Interviewer: The target is human Mucin-6 (MUC6): GHCSLEGGSFVTTFDARPYRFHGTCTYILLQSPQLPEDGALMAVYDKSGVSHSETSLVAVVYLSRQDKIVISQDEVVTNNGEAKWLPYKTRNITVFRQTSTHLQMATSFGLELVVQLRPIFQAYVTVGPQFRGQTRGLCGNFNGDTTDDFTTSMGIAEGTASLFVDSWRAGNCPAALERETDPCS

The starting minibinder is: DTLREEAERLYDEARKLMEEAIRAFEAGNFEEAFRLAMEAGRLITEAIRLAAEAIKEGDTDPWTILLLRWAEWLAEIVEEFIERVAEEL

The two are predicted to dock like this:
């Protein structure tokens, strides 16, 4: 299964459903019992510099009971707040520089994350077949059916991306950006 | 001691009870499976309440929000399991 986070907040789910959203929050990208220690992958979005209504990916976070690995657009990798030299290895996770422009997080539990640092910060999530039907979050539910990929954290299938995305916020983030989209800054 | 820590303990205990409930169901002990799942449901309901309260009181740690999402998912599993067990009673 493949999920991508590209450009101006474009997402393509594990079931190949594309959508775009505008938000400045941390969001749960992938939650699954296949991730050890109650793990999840999260995505952090912030305003992009040209348009106040546009947002872009600024970091990807892997969070579990053991680890909080942050890969950010400043090219620093941290775990639990401490900067790490690459290659960085835990028992189940290796983070390394794949190329001059790409970092990769490889895991023993079927999750692979590739982060493009330049020219635009983008992320590509690959999960093994054991994840089929066992995912929640912005990457969808990986069940082969695009009609319910917009399932909220309450388990409700929505027809629009905005309600779905808002339900997966993992931070104290105002929904006001969608209603008050042009604060003169 | 914090609301988040108590929510986490209740979530962990609910998971343990559900593992036991599933084992009881697989062994054909449907009354026991039902009782254990009902108790798990009670604990997970309280875990959800406590995690939500922590967030309302200003706990912005992403882990607290993730715990709430895990508790909500477990609650759905418990509800479905209770319905399944009830068909056997």
């Amino acid at each position: 299964g493949h999920c991508s986070l590209e450009g101006g907040s474009f997402v393509t789910t594990f079931d190949a459903r594309p959508y775009r959203f505008h938000g400045t929050c941390t969001y749960i990208l992938l939650q699954s019992p296949q991730l050890p220690e109650d793990g999840a992958l999260m995505a952090v979005y912030d305003k992009s510099g040209v348009s106040h209504s546009e947002t872009s990916l600024v970091a990807v976070v892997y969070l579990s009971r053991q680890d909080k690995i942050v890969i950010s657009q400043d090219e620093v990798v941290t775990n639990n707040g401490e900067a790490k030299w690459l290659p960085y290895k835990t028992r189940n996770i290796t983070v390394f520089r794949q190329t001059s422009t790409h970092l990769q997080m490889a895991t023993s539990f079927g999750l692979e994350l590739v982060v493009q640092l330049r020219p635009i910060f983008q992320a590509y999530v690959t999960v093994g077949p054991q994840f089929r039907g066992q995912t929640r979050g912005l990457c969808g539910n990986f069940n082969g059916d695009t009609t319910d990929d917009f399932t909220t954290s309450m388990g409700i299938a929505e027809g629009t991306a905005s309600l779905f995305v808002d339900s997966w916020r993992a931070g104290n983030c105002p929904a006001a950006l969608e209603r008050e989209t042009d604060p003169c800054s | 001691d914090t609301l988040r820590e108590e929510a986490e303990r209740l979530y962990d205990e609910a998971r343990k009870l559900m593992e036991e409930a599933i084992r009881a169901f697989e062994a054909g002990n449907f009354e026991e499976a039902f009782r254990l799942a009902m108790e798990a449901g009670r604990l997970i309901t309280e875990a959800i309440r406590l995690a939500a309260e922590a967030i309302k009181e200003g706990d912005t740690d992403p882990w607290t929000i993730l715990l709430l999402r895990w508790a909500e998912w477990l609650a759905e599993i418990v509800e479905e399991f209770i319905e399944r067990v009830a068909e056997e009673l």

Designer: All structures and binding changes here are predicted, not measured.

Interviewer: Binder I65, on helix 3, rests against target loop residues A170 and G171. What's the verdict on I65Y?

Designer: Favourable: predicted binding improves, making this design the incumbent. Tyrosine keeps that packing and hydrogen-bonds to the target backbone at G171 and N172, while binder R69 gains a hydrogen bond to target S153. A ring bearing a hydroxyl probably suits this loop's accessible backbone.

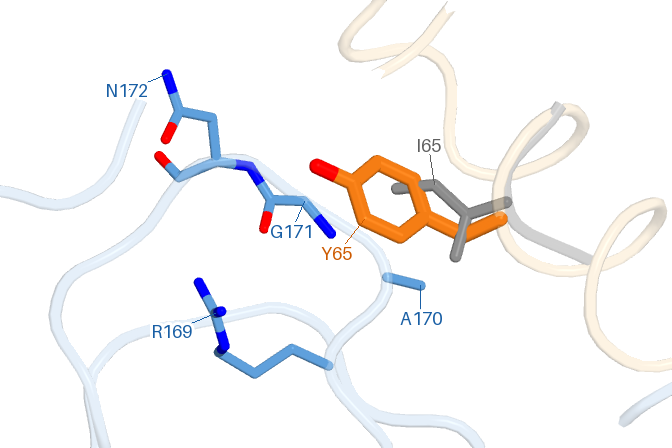
I65Y beside target R169, A170, G171 and N172, with the old side chain gray, the new one orange and target residues blue. Dashes in these pictures mark polar contacts in a single prediction; the text counts only contacts that most of the models share.

Interviewer: Binder W70 touches target Q31, S32, P33 and D38, hydrogen-bonding to D38's backbone, and binder E76 forms a salt bridge with target R136. What is the expected affinity change for W70Y and E76Q with the reversion Y65I?

Designer: A large decrease. Y70 leaves target P33 and bonds to the S32 and G39 backbone instead. Q76 offers target R136 only a hydrogen bond, and I65 loses tyrosine's backbone bonds. Weaker polar anchoring may be responsible, but the mutations aren't separated.

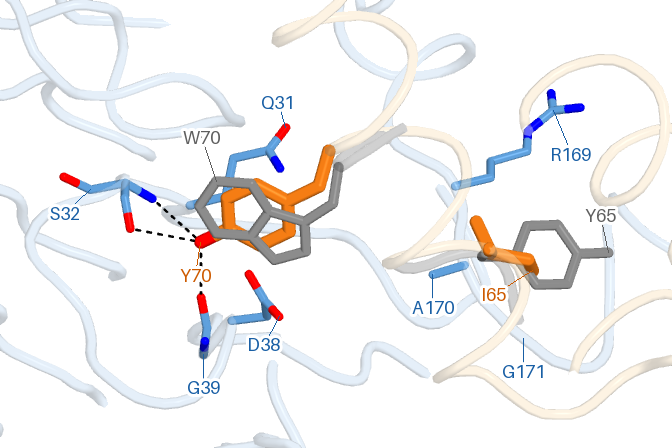
W70Y and Y65I with target Q31, S32, D38, G39, A170 and G171.

Interviewer: Binder L66 sits against target Q31, A40, M42 and L63. Is L66I with Y65I and W70Y something I'd regret ordering, binding-wise?

Designer: Probably; modelled binding gets far worse. I66 keeps target A40 and M42, reaches I28 and bonds to Q31 through its own backbone, but loses L63. Isoleucine's earlier branching may fit less well, though position 65 also loses its hydrogen bonds.

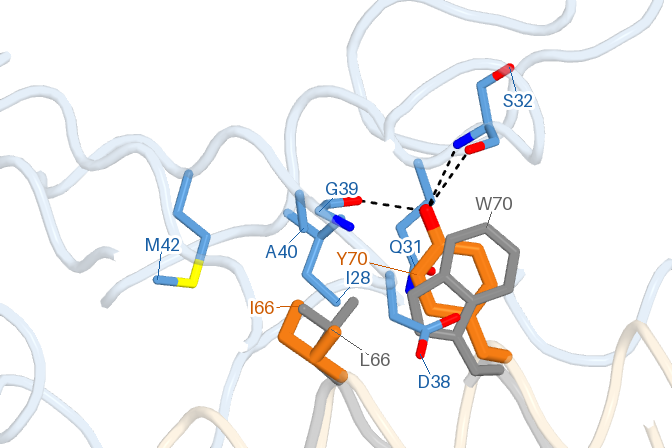
W70Y and L66I with target I28, Q31, S32, D38, G39, A40 and M42.

Interviewer: Binder T60, in a loop, touches target N172. Does a design with T60E, Y65I and W70Y hold on more tightly?

Designer: Seemingly not; its predicted grip loosens. E60 still touches N172 and Y70 bonds to target S32 and G39, which apparently doesn't make up for removing binder Y65.

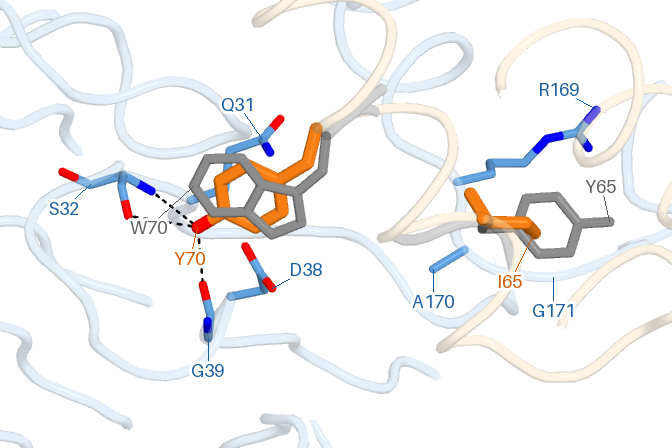
W70Y and Y65I near target Q31, S32, D38, G39, A170 and G171.

Interviewer: Binder T64 has no lasting contact with the target. What's the verdict on T64A, again with Y65I and W70Y?

Designer: Unfavourable, with much weaker computed binding. A64 makes no steady contact either, I65 touches only target A170, and binder P62 slips off target M42. Losing Y65 likely contributes, but I can't isolate alanine's share.

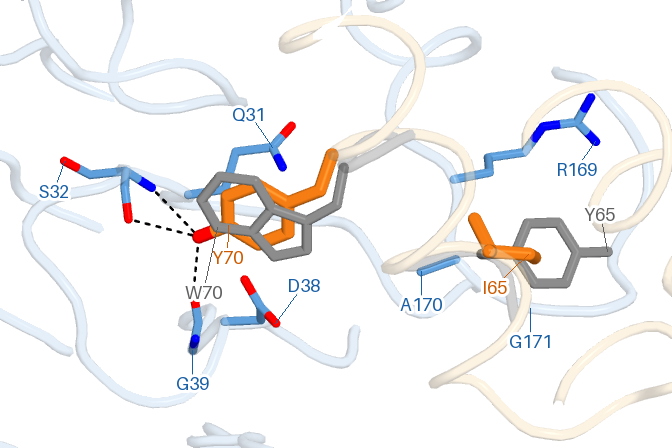
W70Y and Y65I alongside target Q31, S32, D38, G39 and R169 to G171.

Interviewer: Binder Y11 hydrogen-bonds to target D38, while binder T45 and A52 lack steady target contacts. What affinity change is expected from Y11F, T45E, A52Y and W70Y?

Designer: A slight increase, so all four enter the incumbent. F11 loses the hydrogen bond and only grazes target D38 and R65, while Y52 brushes target M154. Y70 bonds to the target's S32 and G39 backbone, and binder Y65 loses its bond to target G171. No single mutation earns the credit, but Y70 appears tolerable in this design, which retains Y65.

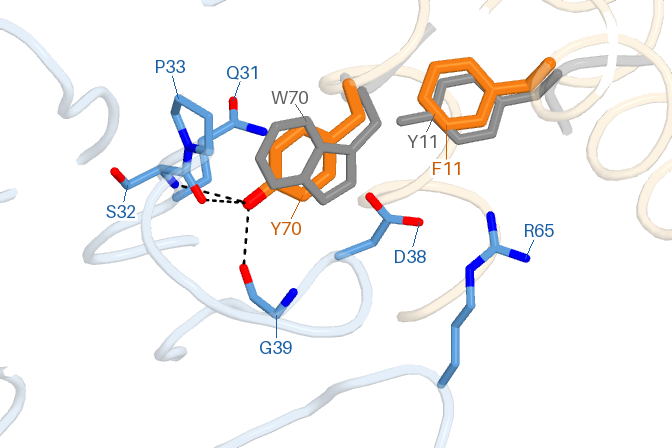
W70Y and Y11F with target Q31, S32, P33, D38, G39 and R65.

Interviewer: Binder T60 now skims target G171 and N172, and binder L50 and A86 lie outside the interface. Would I regret ordering L50E, T60D and A86E together?

Designer: Not really; predicted binding is about the same, and the incumbent stays. Neither glutamate engages the target. D60 rests on target N172, and binder Y65 regains its G171 bond and touches target R169. D60 also approaches target D182, whose like charge might offset any benefit.

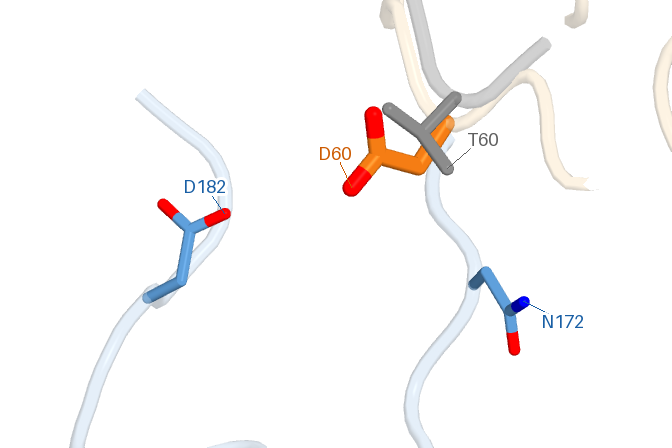
T60D with target N172 and D182.

Interviewer: Does T60D alone, replacing that lightly touching threonine, tighten the hold?

Designer: Seemingly not; the modelled grip stays similar. D60 meets target N172 and binder Y65 again bonds to target G171, so restoring that bond appears insufficient for a gain.

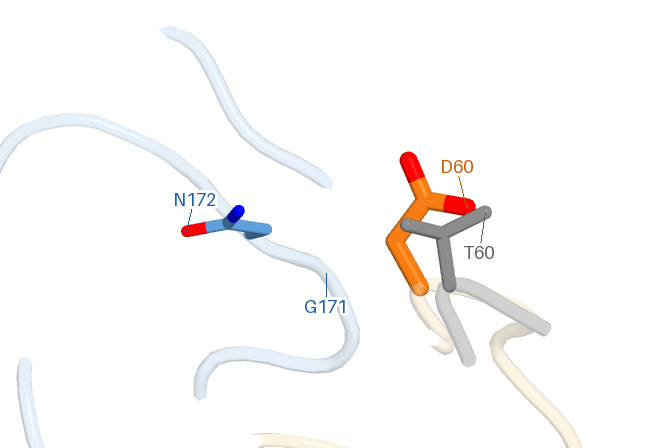
T60D beside target G171 and N172.

Interviewer: Binder E45 has no steady target partner, Y52 brushes target M154, and Y65 lies against target A170 and G171. What's the verdict on E45T, Y52A and Y65I?

Designer: Unfavourable, with far weaker predicted binding. The binder's placement is too uncertain for contacts to explain why. Removing Y65 is my suspicion, since every design with that reversion so far fares worse.

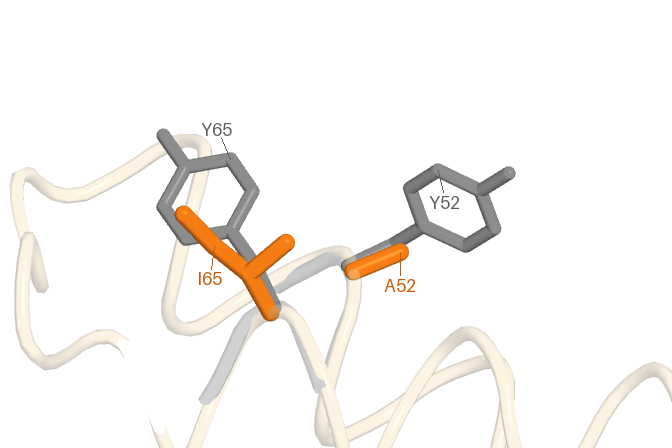
Y65I and Y52A, with the previous binder overlaid on the new pose.

Interviewer: Binder I22 sits outside the interface. What is the expected affinity change for I22E, with T60D beside target N172?

Designer: None to speak of. E22 stays clear, and D60 only grazes target A170, G171 and N172. Binder Y65 picks up target R169 and the G171 bond, again without evident benefit.

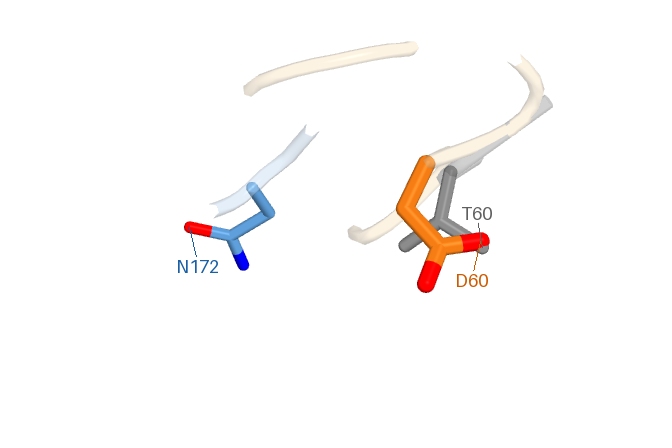
T60D with target N172.

Interviewer: Binder M38, like I22 and L50, makes no steady target contact. Would I regret ordering I22E, M38K, L50E and T60D?

Designer: Not really; computed binding is essentially unchanged, so nothing carries forward. D60 skims the same target loop and Y65 recovers its G171 bond. The other new charges find no target partner, which may be why little changes.

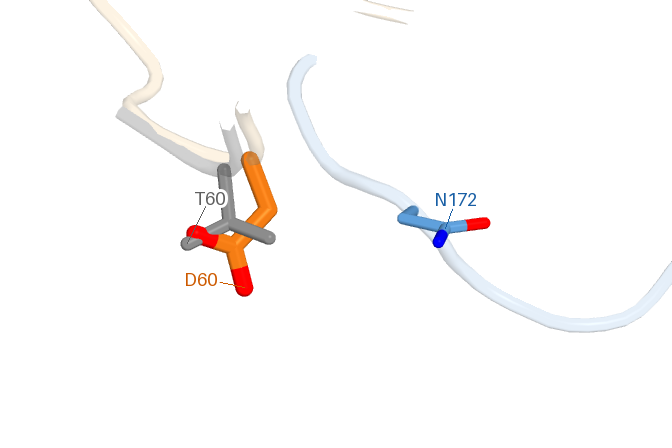
T60D next to target N172.

Interviewer: With binder L50 left alone, does the I22E, M38K and T60D design hold on more tightly?

Designer: Seemingly yes, slightly, in the prediction, and it becomes the incumbent. E22 and K38 remain off the interface, D60 grazes the loop, and Y65 bonds to target G171. The previous design shares those features, so the contacts don't explain this small gain.

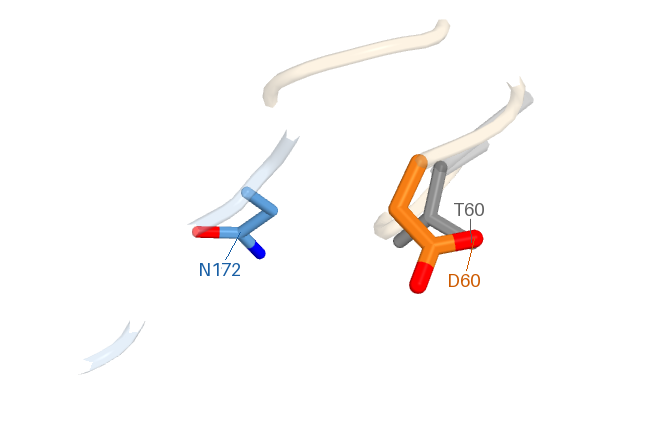
T60D alongside target N172.

Interviewer: Binder R15 forms a salt bridge with target D38 but lies near the positive target R65. Binder Y65 bonds to the target's G171 and N172 backbone. What's the verdict on R15Y with Y65F?

Designer: Unfavourable, with weaker modelled binding. Y15 has no lasting target contact, and F65 keeps the packing against target A170 and G171 but lacks the hydroxyl for hydrogen bonding. Losing the salt bridge, the hydroxyl or both could account for it.

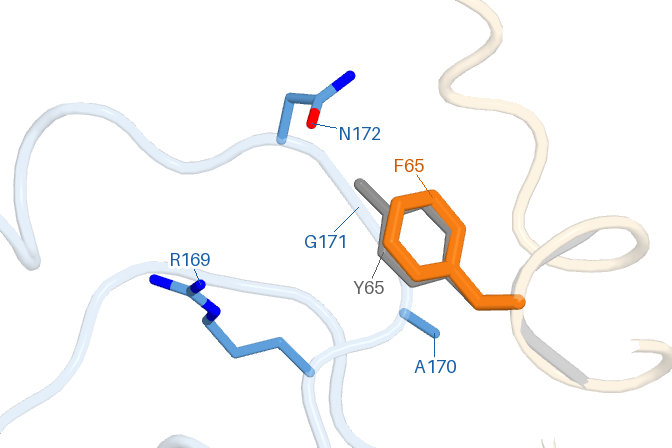
Y65F with target R169, A170, G171 and N172.

Interviewer: Binder W73 spans target Q31, S32 and P33 along with Q134, T135 and R136. What is the expected affinity change for W73Y?

Designer: A large decrease. Y73 keeps only P33 and R136, and a new bond from binder R69 to the target's S167 backbone doesn't compensate. Tryptophan's broader ring system probably bridges these separate stretches of the target in a way tyrosine cannot.

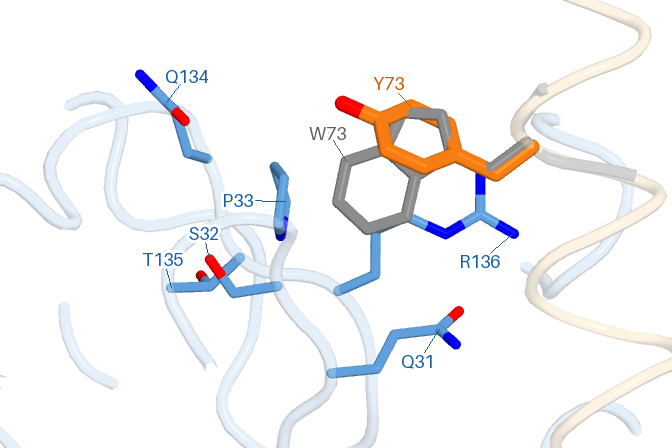
W73Y with target Q31, S32, P33, Q134, T135 and R136.

Interviewer: Binder L50 and A86 still have no steady target contacts. Is L50E with A86E something I'd regret ordering?

Designer: Not really; predicted binding hardly moves, and the incumbent stands. Neither glutamate engages the target, which likely explains it.

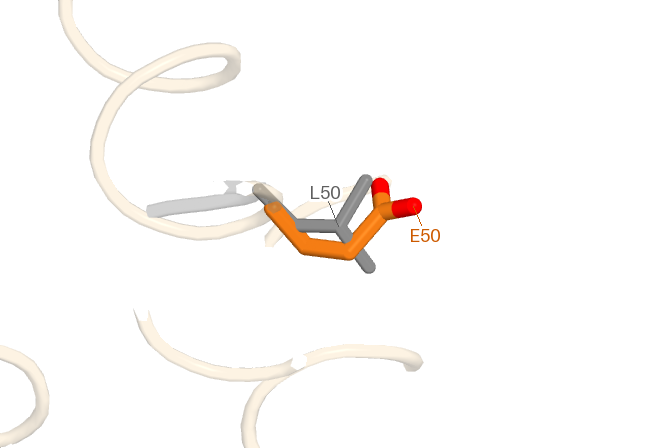
The binder's L50E mutation.

Interviewer: Which design is best overall?

Designer: The one carrying Y11F, I22E, M38K, T45E, A52Y, T60D, I65Y and W70Y. It is predicted to bind far better than the start, with a confidently modelled interface.

Its sequence is: DTLREEAERLFDEARKLMEEAERAFEAGNFEEAFRLAKEAGRLIEEAIRLAYEAIKEGDDDPWTYLLLRYAEWLAEIVEEFIERVAEEL

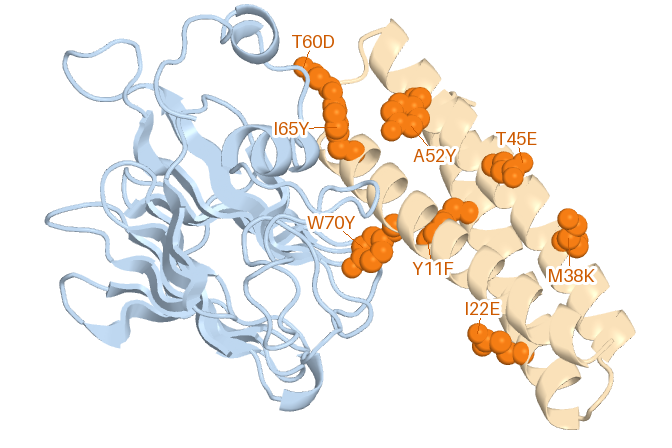
The whole final complex, with the target pale blue, the binder pale orange and side chains differing from the start as orange spheres.

Interviewer: What does this target want from a binder?

Designer: The predictions favour a helix 3 that lays aromatic side chains against the target's loops. The clearest evidence, from single mutations, supports tyrosine at binder position 65, for packing and backbone hydrogen bonds around target G171, and tryptophan at 73, for breadth. Position 70 appears to accept tryptophan or tyrosine.

The best model also keeps hydrophobic binder P62, W63 and L66 around target A40, M42 and L63, and binder R69 against target I28, S153 and W168. Salt bridges join binder E8 and D12 to target R65, binder R15 to target D38, and binder E76 to target R136, though none is tested alone.

The predictions argue against returning position 65 to isoleucine or shrinking W73. L66I, E76Q, R15Y and Y65F deserve caution, although they appear only in combinations. Adding charges away from the interface, or at position 60, offers little predicted gain.